# Shaping a nanobody against a colicin D domain-containing protein

How do you cover a surface that is part oily and part polar? This site on a colicin D domain-containing protein from Mycobacterium persicum spans strands, loops and helices, mixing hydrocarbon side chains with groups that form hydrogen bonds. Burying the first kind is generally favorable, while burying the second carries a cost unless the binder replaces the water it displaces.

Target sequence, possibly one domain of the protein: MERKYYHAKDFGVTDSRGRAGFDAFDRAVKQVVNDPATMHIQGTYRGQPAIIDYNPKSGLCVIQTPDGRFISGWRLNYEQAAYVLNEGKLGGD

Starting nanobody: QVQLAESGGGLVQAGGSLRLSCAASGRGFRIWVMGWFRQAPGKERDFVAGIIIIVDTTYYADSVKGRFTITRDNYKNTLYLQMDSLKPEDTAVYYCKGYYRLSGSRLNKAVWGQGTLVTVSS

Co-folded model of the target and the binder:
Amino acid sequence: MERKYYHAKDFGVTDSRGRAGFDAFDRAVKQVVNDPATMHIQGTYRGQPAIIDYNPKSGLCVIQTPDGRFISGWRLNYEQAAYVLNEGKLGGD
Amino acid sequence: QVQLAESGGGLVQAGGSLRLSCAASGRGFRIWVMGWFRQAPGKERDFVAGIIIIVDTTYYADSVKGRFTITRDNYKNTLYLQMDSLKPEDTAVYYCKGYYRLSGSRLNKAVWGQGTLVTVSS
Repeated sequence: MERKYYHAKDFGVTDSRGRAGFDAFDRAVKQVVNDPATMHIQGTYRGQPAIIDYNPKSGLCVIQTPDGRFISGWRLNYEQAAYVLNEGKLGGD
Repeated sequence: QVQLAESGGGLVQAGGSLRLSCAASGRGFRIWVMGWFRQAPGKERDFVAGIIIIVDTTYYADSVKGRFTITRDNYKNTLYLQMDSLKPEDTAVYYCKGYYRLSGSRLNKAVWGQGTLVTVSS
């Protein structure tokens, strides 16, 4: 969470960097992962196996290791969302 | 578990129209996304058009916007691609792709159809 906090505003977290902000970011990420509309795609991130959790309502994406550890997350632009849906990939050039 | 079957391909003159169908079948599944891809001889498979079913949102490759239209029949789990104003460069094998979830799973899995050939003559 802390290393990726610069993405927190995409998830609606505006708290200053600190414990309260990190906890809010963690909750917002979990809300995306658990949203019934979120797709959970077995794919790749930067060429490595990953689960890509993409919510098509918000455009938010969460990236996890195959064993469920948080890697990163942000709001995808059009090209990124298309790449996820079409190829199951993210984090390429 | 889930199978996709394309149909509706054939030979058509430039400027003509075709409608492709992709029927999804299986037990205990729900489709999240369906889409069309095409592969011309000696080329990579390219995205054509798709729909994100859960939010009913369609998206299209720039090369087909205004000429191709996606529709679907929810009761039959069938996606259609209406192709109008066909050009010789639209000649390709057209493949259907889907993302589905089995009952009891949170994972969305991809599946491809076997393809249907579209030939557009000048």

Every structure and binding outcome described here is computed, not measured. Residues are numbered sequentially along each chain, without an antibody numbering scheme. Substitutions are always in the binder, and each candidate is built on and compared with the parent sequence, the best design up to that point.

## The strand around target H40 and the nearby loops

Q: Is the predicted effect of V55T with R106Y on affinity positive, negative or null?

A: Positive. In CDR3, R106 hydrogen-bonds to target N34 and the backbone of target V33. Y106 instead rests against target H40 and hydrogen-bonds to it and to target Q64, while binder L107 also gains contact with that histidine. In CDR2, T55 keeps valine's contact with target K57 but loses target P56. Tyrosine's ring and hydroxyl plausibly suit this partly polar patch, though the two substitutions are not tested separately. Both enter the parent sequence.

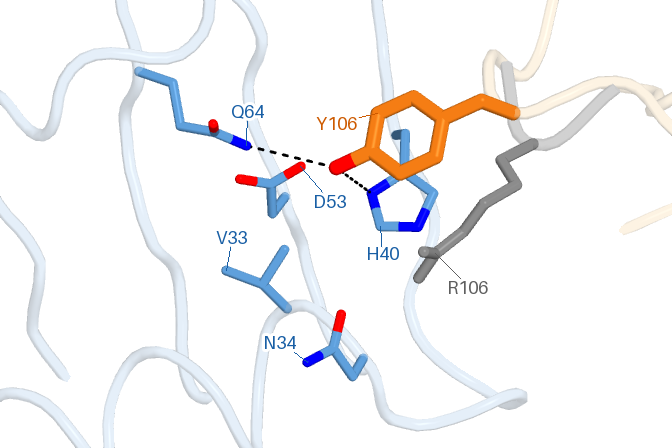
R106Y is shown with target V33, N34, H40, D53 and Q64, with the old side chain gray, the new one orange and target residues blue. Dashes in these pictures mark polar contacts in a single prediction; the text goes by what most predictions agree on, which may be fewer bonds.

Q: What is the predicted binding consequence of Y59W with N108I?

A: Decline. In CDR2, Y59 only grazes target Y78, L85 and N86, whereas W59 lies against the first two and hydrogen-bonds to the third. In CDR3, I108 keeps the main-chain pairing with target H40 but cannot make asparagine's additional bond to that backbone. Binder Y99 also loses target M39 and I41, and binder R101 loses its bond to the backbone of target T38. These losses may outweigh the tryptophan's gains, and neither substitution is kept.

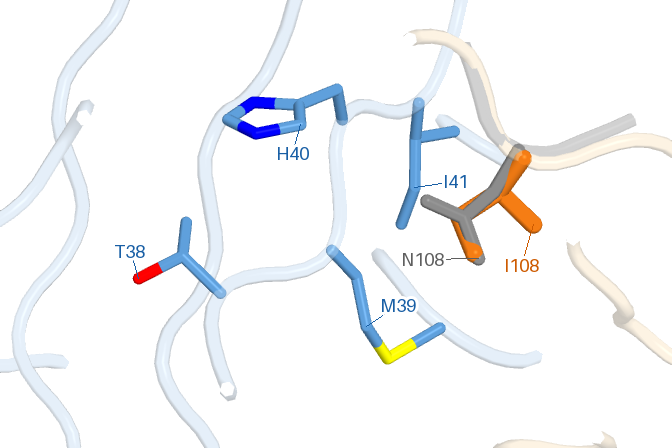
N108I is shown with target T38, M39, H40 and I41.

Q: With V33W, would the binder be expected to hold the target more firmly?

A: No, much less firmly. This CDR1 valine touches target M39, and tryptophan extends the contact to target L85. However, binder Y106 loses its hydrogen bonds to target H40 and Q64. In this parent sequence, the large ring may be accommodated only by disturbing contacts elsewhere. V33 stays.

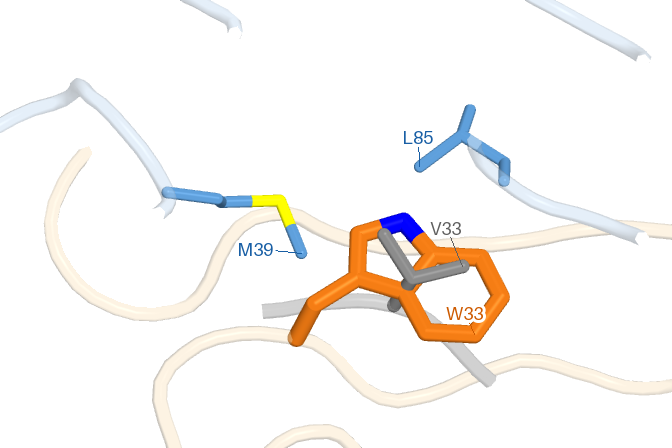
V33W is shown with target M39 and L85.

## The CDR3 and CDR2 contacts

Q: What is the net effect on predicted binding when the parent sequence receives R101Y?

A: A large net loss. R101 in CDR3 hydrogen-bonds to the backbone of target T38, a job suited to arginine's long, flexible hydrogen-bond donor. Tyrosine may be unable to match that reach, but the candidate yields no reliable binding geometry to confirm this. It is dropped.

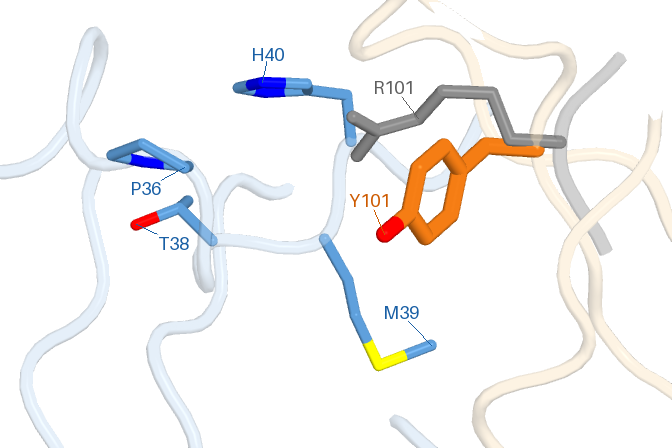
R101Y, laid onto the earlier design's pose, is shown with target P36, T38, M39 and H40.

Q: Following I52M, I54K and L107M, how does modelled binding compare with the parent sequence?

A: It is far worse. In the parent sequence, I52 meets target P56 and L85, I54 meets target A37, P56 and K57, and L107 meets target H40, Q42 and I51. All three branched hydrocarbons become flexible chains, and one brings positive charge near target K57. The candidate cannot be placed with confidence, so the cause remains open. None is retained.

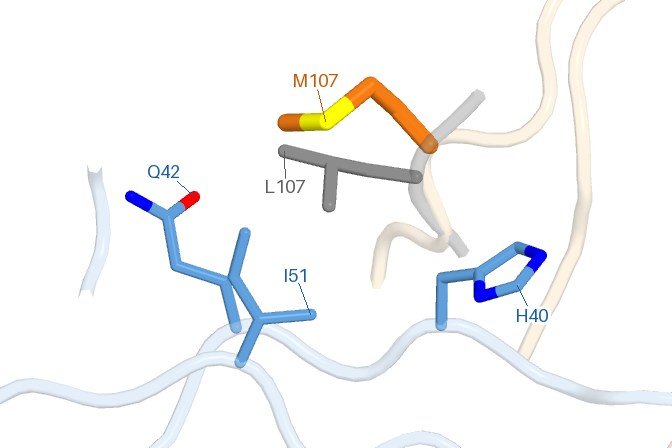
L107M, laid onto the earlier design's pose, is shown with target H40, Q42 and I51.

Q: Can I order I54L with Y99K without expecting to lose binding?

A: No, predicted binding drops sharply. I54L reshapes the CDR2 side chain beside target A37, P56 and K57. Y99K replaces a CDR3 ring lying against target M39, I41 and L85 with a slender, charged chain. No dependable pose emerges, and either substitution could be responsible. Both are discarded.

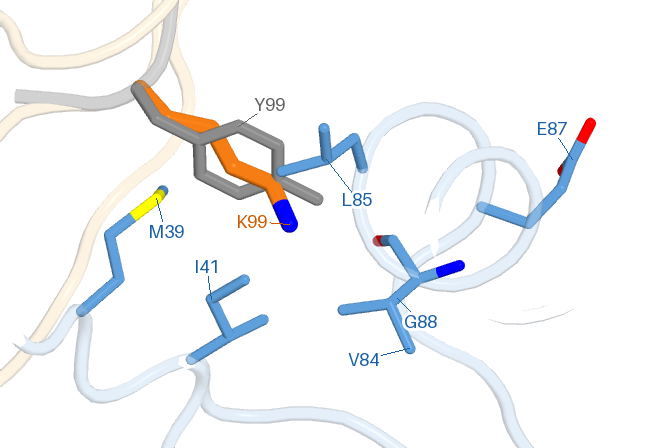
Y99K, laid onto the earlier design's pose, is shown with target M39, I41, V84, L85, E87 and G88.

Q: Is the computed effect of K97L on affinity positive, negative or null?

A: Strongly negative. K97 in CDR3 hydrogen-bonds to the backbone of target N86, near the end of a helix, where carbonyl oxygens often lack partners. Leucine's side chain cannot donate such a bond. That is a likely explanation, although the candidate's position on the target is too uncertain to inspect. K97 stays.

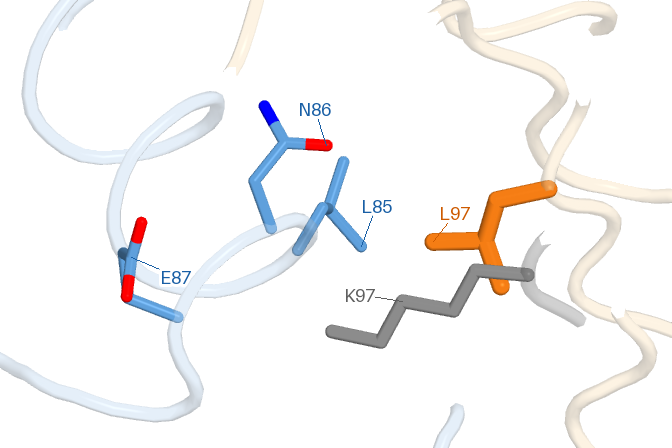
K97L is shown with target L85, N86 and E87.

## The surface around target M39 and L85

Q: Which verdict describes the predicted binding consequence of Y99L?

A: Improvement. Y99 touches target M39, I41 and L85, while leucine touches only L85. A smaller, flexible side chain may fit more comfortably than the rigid ring, but the contacts alone do not explain the gain. L99 joins the parent sequence.

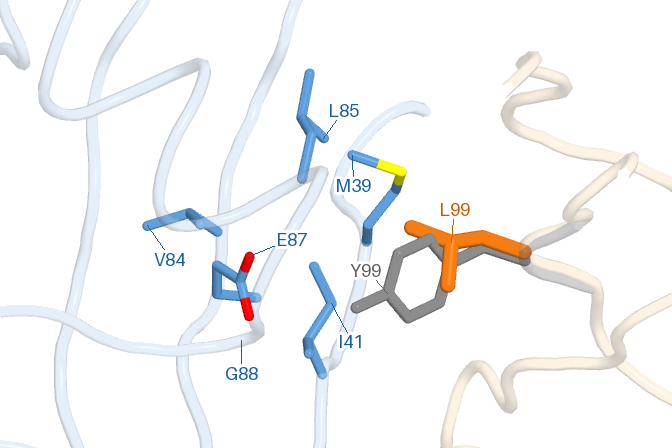
Y99L is shown with target M39, I41, V84, L85, E87 and G88.

Q: Would I54F, T55K and L99I together give a firmer predicted hold on the target?

A: No, a less firm one. F54 trades isoleucine's contacts with target A37 and P56 for target K57. K55 keeps target P56 but loses K57, possibly because like charges repel. I99 adds target M39 to the existing contact with target L85. The rearranged CDR2 contacts may be the cost, but no substitution is isolated, and none is kept.

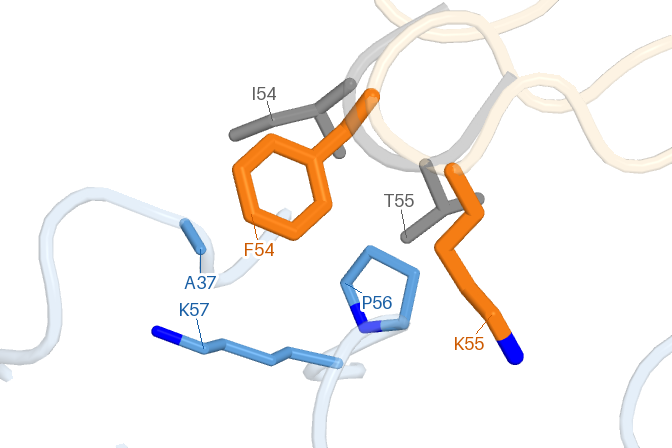
I54F and T55K are shown with target A37, P56 and K57.

Q: What net effect do W32A and N108D have on modelled binding?

A: Essentially none. In CDR1, A32 still touches target M39 but loses tryptophan's contact with target A37. D108 reproduces asparagine's contact with target M39 and its bonds to the backbone of target H40. The large ring at 32 may be dispensable, or a loss and a gain may cancel. The parent sequence is unchanged.

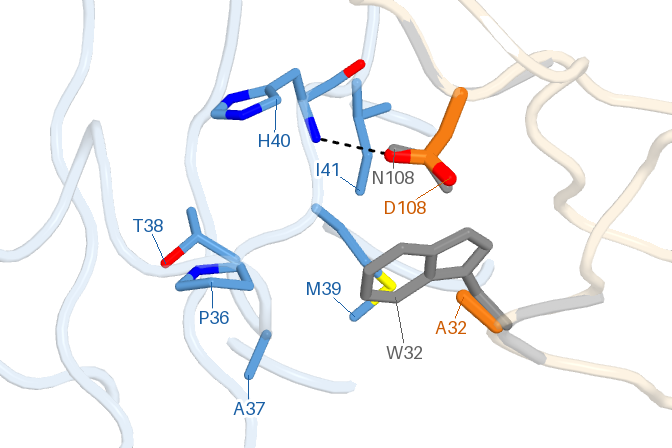
N108D and W32A are shown with target P36, A37, T38, M39, H40 and I41.

Q: After W32Q, V33W and L99R, how is the binder predicted to compare with the parent sequence?

A: It binds better in the prediction. Q32 keeps target M39 and gives up A37. W33 leaves valine's place at target M39 to lie against target L85 and N86. R99 exchanges leucine's side-chain contact for a hydrogen bond to the backbone of target L85, and runs along target M39 and I41. Binder R101 loses its bond to target T38.

Recall that V33W alone fares badly when W32 and Y99 are present. Different neighbors may now give the ring room, while arginine offers both a hydrocarbon stem and a polar tip. The credit belongs to the combination, and all three are carried forward.

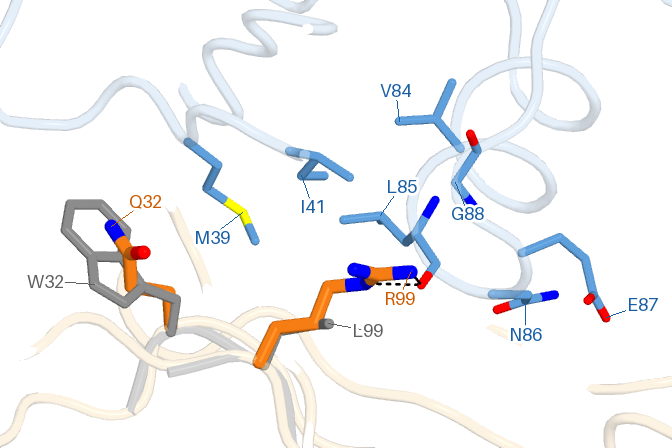
L99R and W32Q are shown with target M39, I41, V84, L85, N86, E87 and G88.

Q: Can I now order N108D by itself without a predicted loss of binding?

A: Yes, binding is expected to improve. D108 keeps the main-chain pairing with target H40, adds a further bond to that backbone, and bonds through its own backbone to target Q42. It gives up asparagine's contacts with target M39 and I41. Binder R101 regains its bond to target T38, while binder Y106 loses its bond to target H40. Better hydrogen bonding along the strand probably drives the gain. The earlier neutral result came with W32A and a different parent sequence. D108 is adopted.

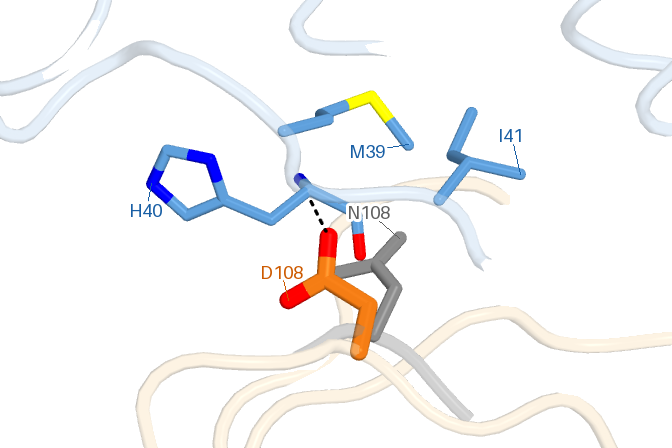
N108D is shown with target M39, H40 and I41.

## The helical face around target L85 and N86

Q: Do Y59F, R101W and L107R have a positive, negative or null effect on predicted affinity?

A: Negative. Y59 now lies along target Y78, A82, L85 and N86, hydrogen-bonding to the last. F59, lacking the hydroxyl, loses target N86 and picks up A81. W101 forfeits the bond to target T38 and finds no stable contact. R107 keeps leucine's contacts with target Q42 and I51 and adds a bond to the backbone of target P66. That addition apparently fails to offset the losses, and the candidate is set aside.

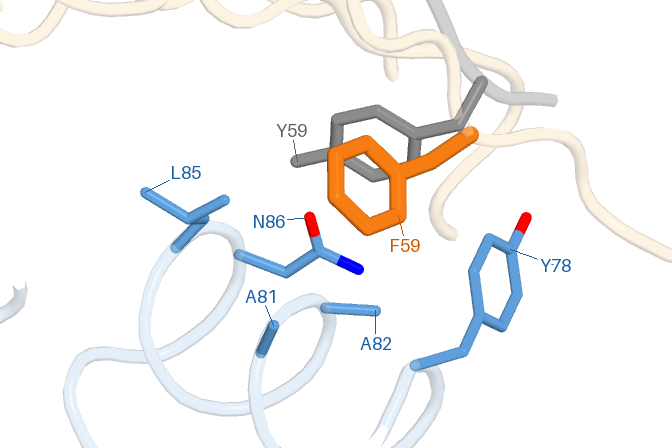
Y59F is shown with target Y78, A81, A82, L85 and N86.

Q: What does W33A do to computed binding?

A: Decline. Tryptophan covers target L85 and N86, whereas alanine merely brushes target M39. Binder Y59 also loses its close fit against target N86, and binder D108 its bond to target Q42, though binder Y106 recovers its bond to target H40. In this setting the ring appears to fill useful space and support its neighbors. W33 stays.

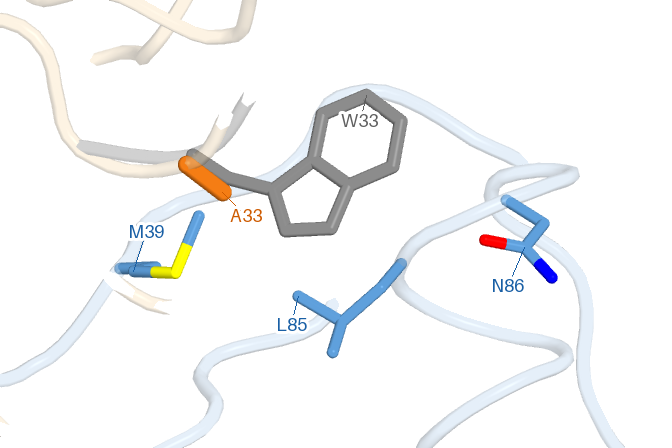
W33A is shown with target M39, L85 and N86.

Q: Given W33N and I52P, would the modelled grip on the target be firmer?

A: No, far less firm. N33 touches target M39 and L85 but no longer N86. P52 keeps target P56 but loses isoleucine's contact with L85. Binder Y59 lets go of target N86, and binder D108 loses its bond to target Q42. New contacts from binder Y59, Y60 and L107 to target A81, Y78 and H40, respectively, do not compensate. Both substitutions remove bulk around target L85, and proline may also distort CDR2. Neither is kept.

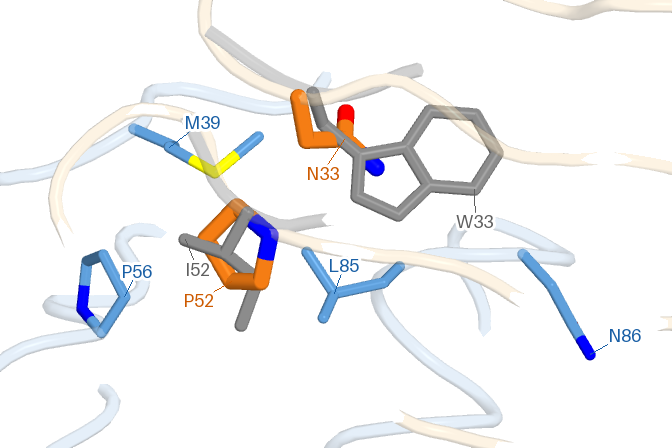
W33N and I52P are shown with target M39, P56, L85 and N86.

Q: What is the net effect of R99E on predicted binding?

A: A large net loss, with no trustworthy pose. R99 spans target M39 and I41 and bonds to the backbone of target L85. Glutamate cannot donate that bond and would put negative charge near backbone carbonyls and target E87. Since uncharged leucine is accepted here in an earlier parent sequence, the acid itself may be the problem. R99 stays.

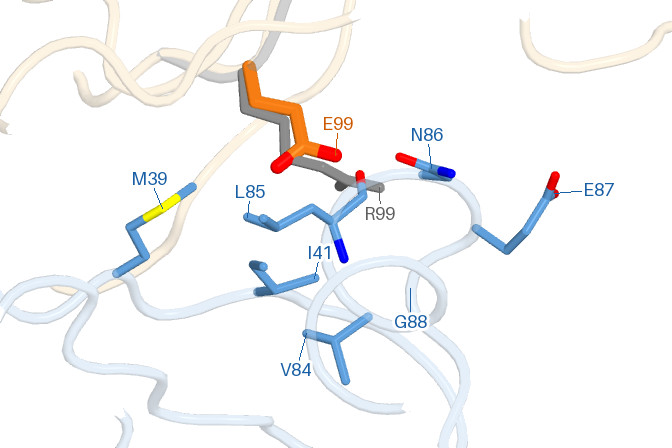
R99E, laid onto the earlier design's pose, is shown with target M39, I41, V84, L85, N86, E87 and G88.

## What this target wants from a binder

The best design overall carries W32Q, V33W, V55T, Y99R, R106Y and N108D. Its modelled interface is confident, and its predicted binding is far better than that of the starting nanobody.

Final sequence: QVQLAESGGGLVQAGGSLRLSCAASGRGFRIQWMGWFRQAPGKERDFVAGIIIITDTTYYADSVKGRFTITRDNYKNTLYLQMDSLKPEDTAVYYCKGRYRLSGSYLDKAVWGQGTLVTVSS

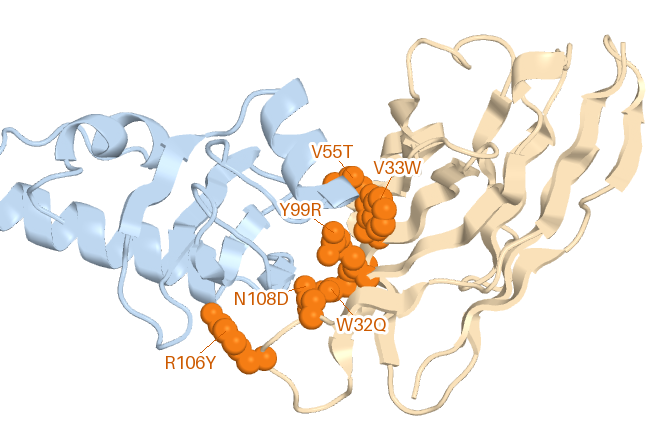
The final complex is shown with the target pale blue, the binder pale orange and the side chains that differ from the start as orange spheres.

The predictions favor long, positively charged donors facing the target's backbone: K97 at target N86, R99 at L85 and R101 at T38. Along the target strand, they favor a small polar residue at 108, preferably aspartate in the final setting, pairing with target H40 and Q42. Beside it, Y106 reaches target H40 and Q64, and L107 covers target Q42 and I51.

At target L85 and N86, the favored cover is largely aromatic: W33, Y59 with its hydroxyl, and framework F37 and F47. W33 is favored in the company of Q32 and R99, but not in that of W32 and Y99. Around target P56 and K57, the preferred design keeps compact, branched I52, I54 and T55, although alternatives there are tested only in combinations.

The predictions argue against leucine at 97, glutamate at 99, aromatic rings at 101, and shrinking W33 once its neighbors suit it. They also caution against judging a substitution by the contacts it adds, since a local gain can come with lost hydrogen bonds elsewhere in the interface.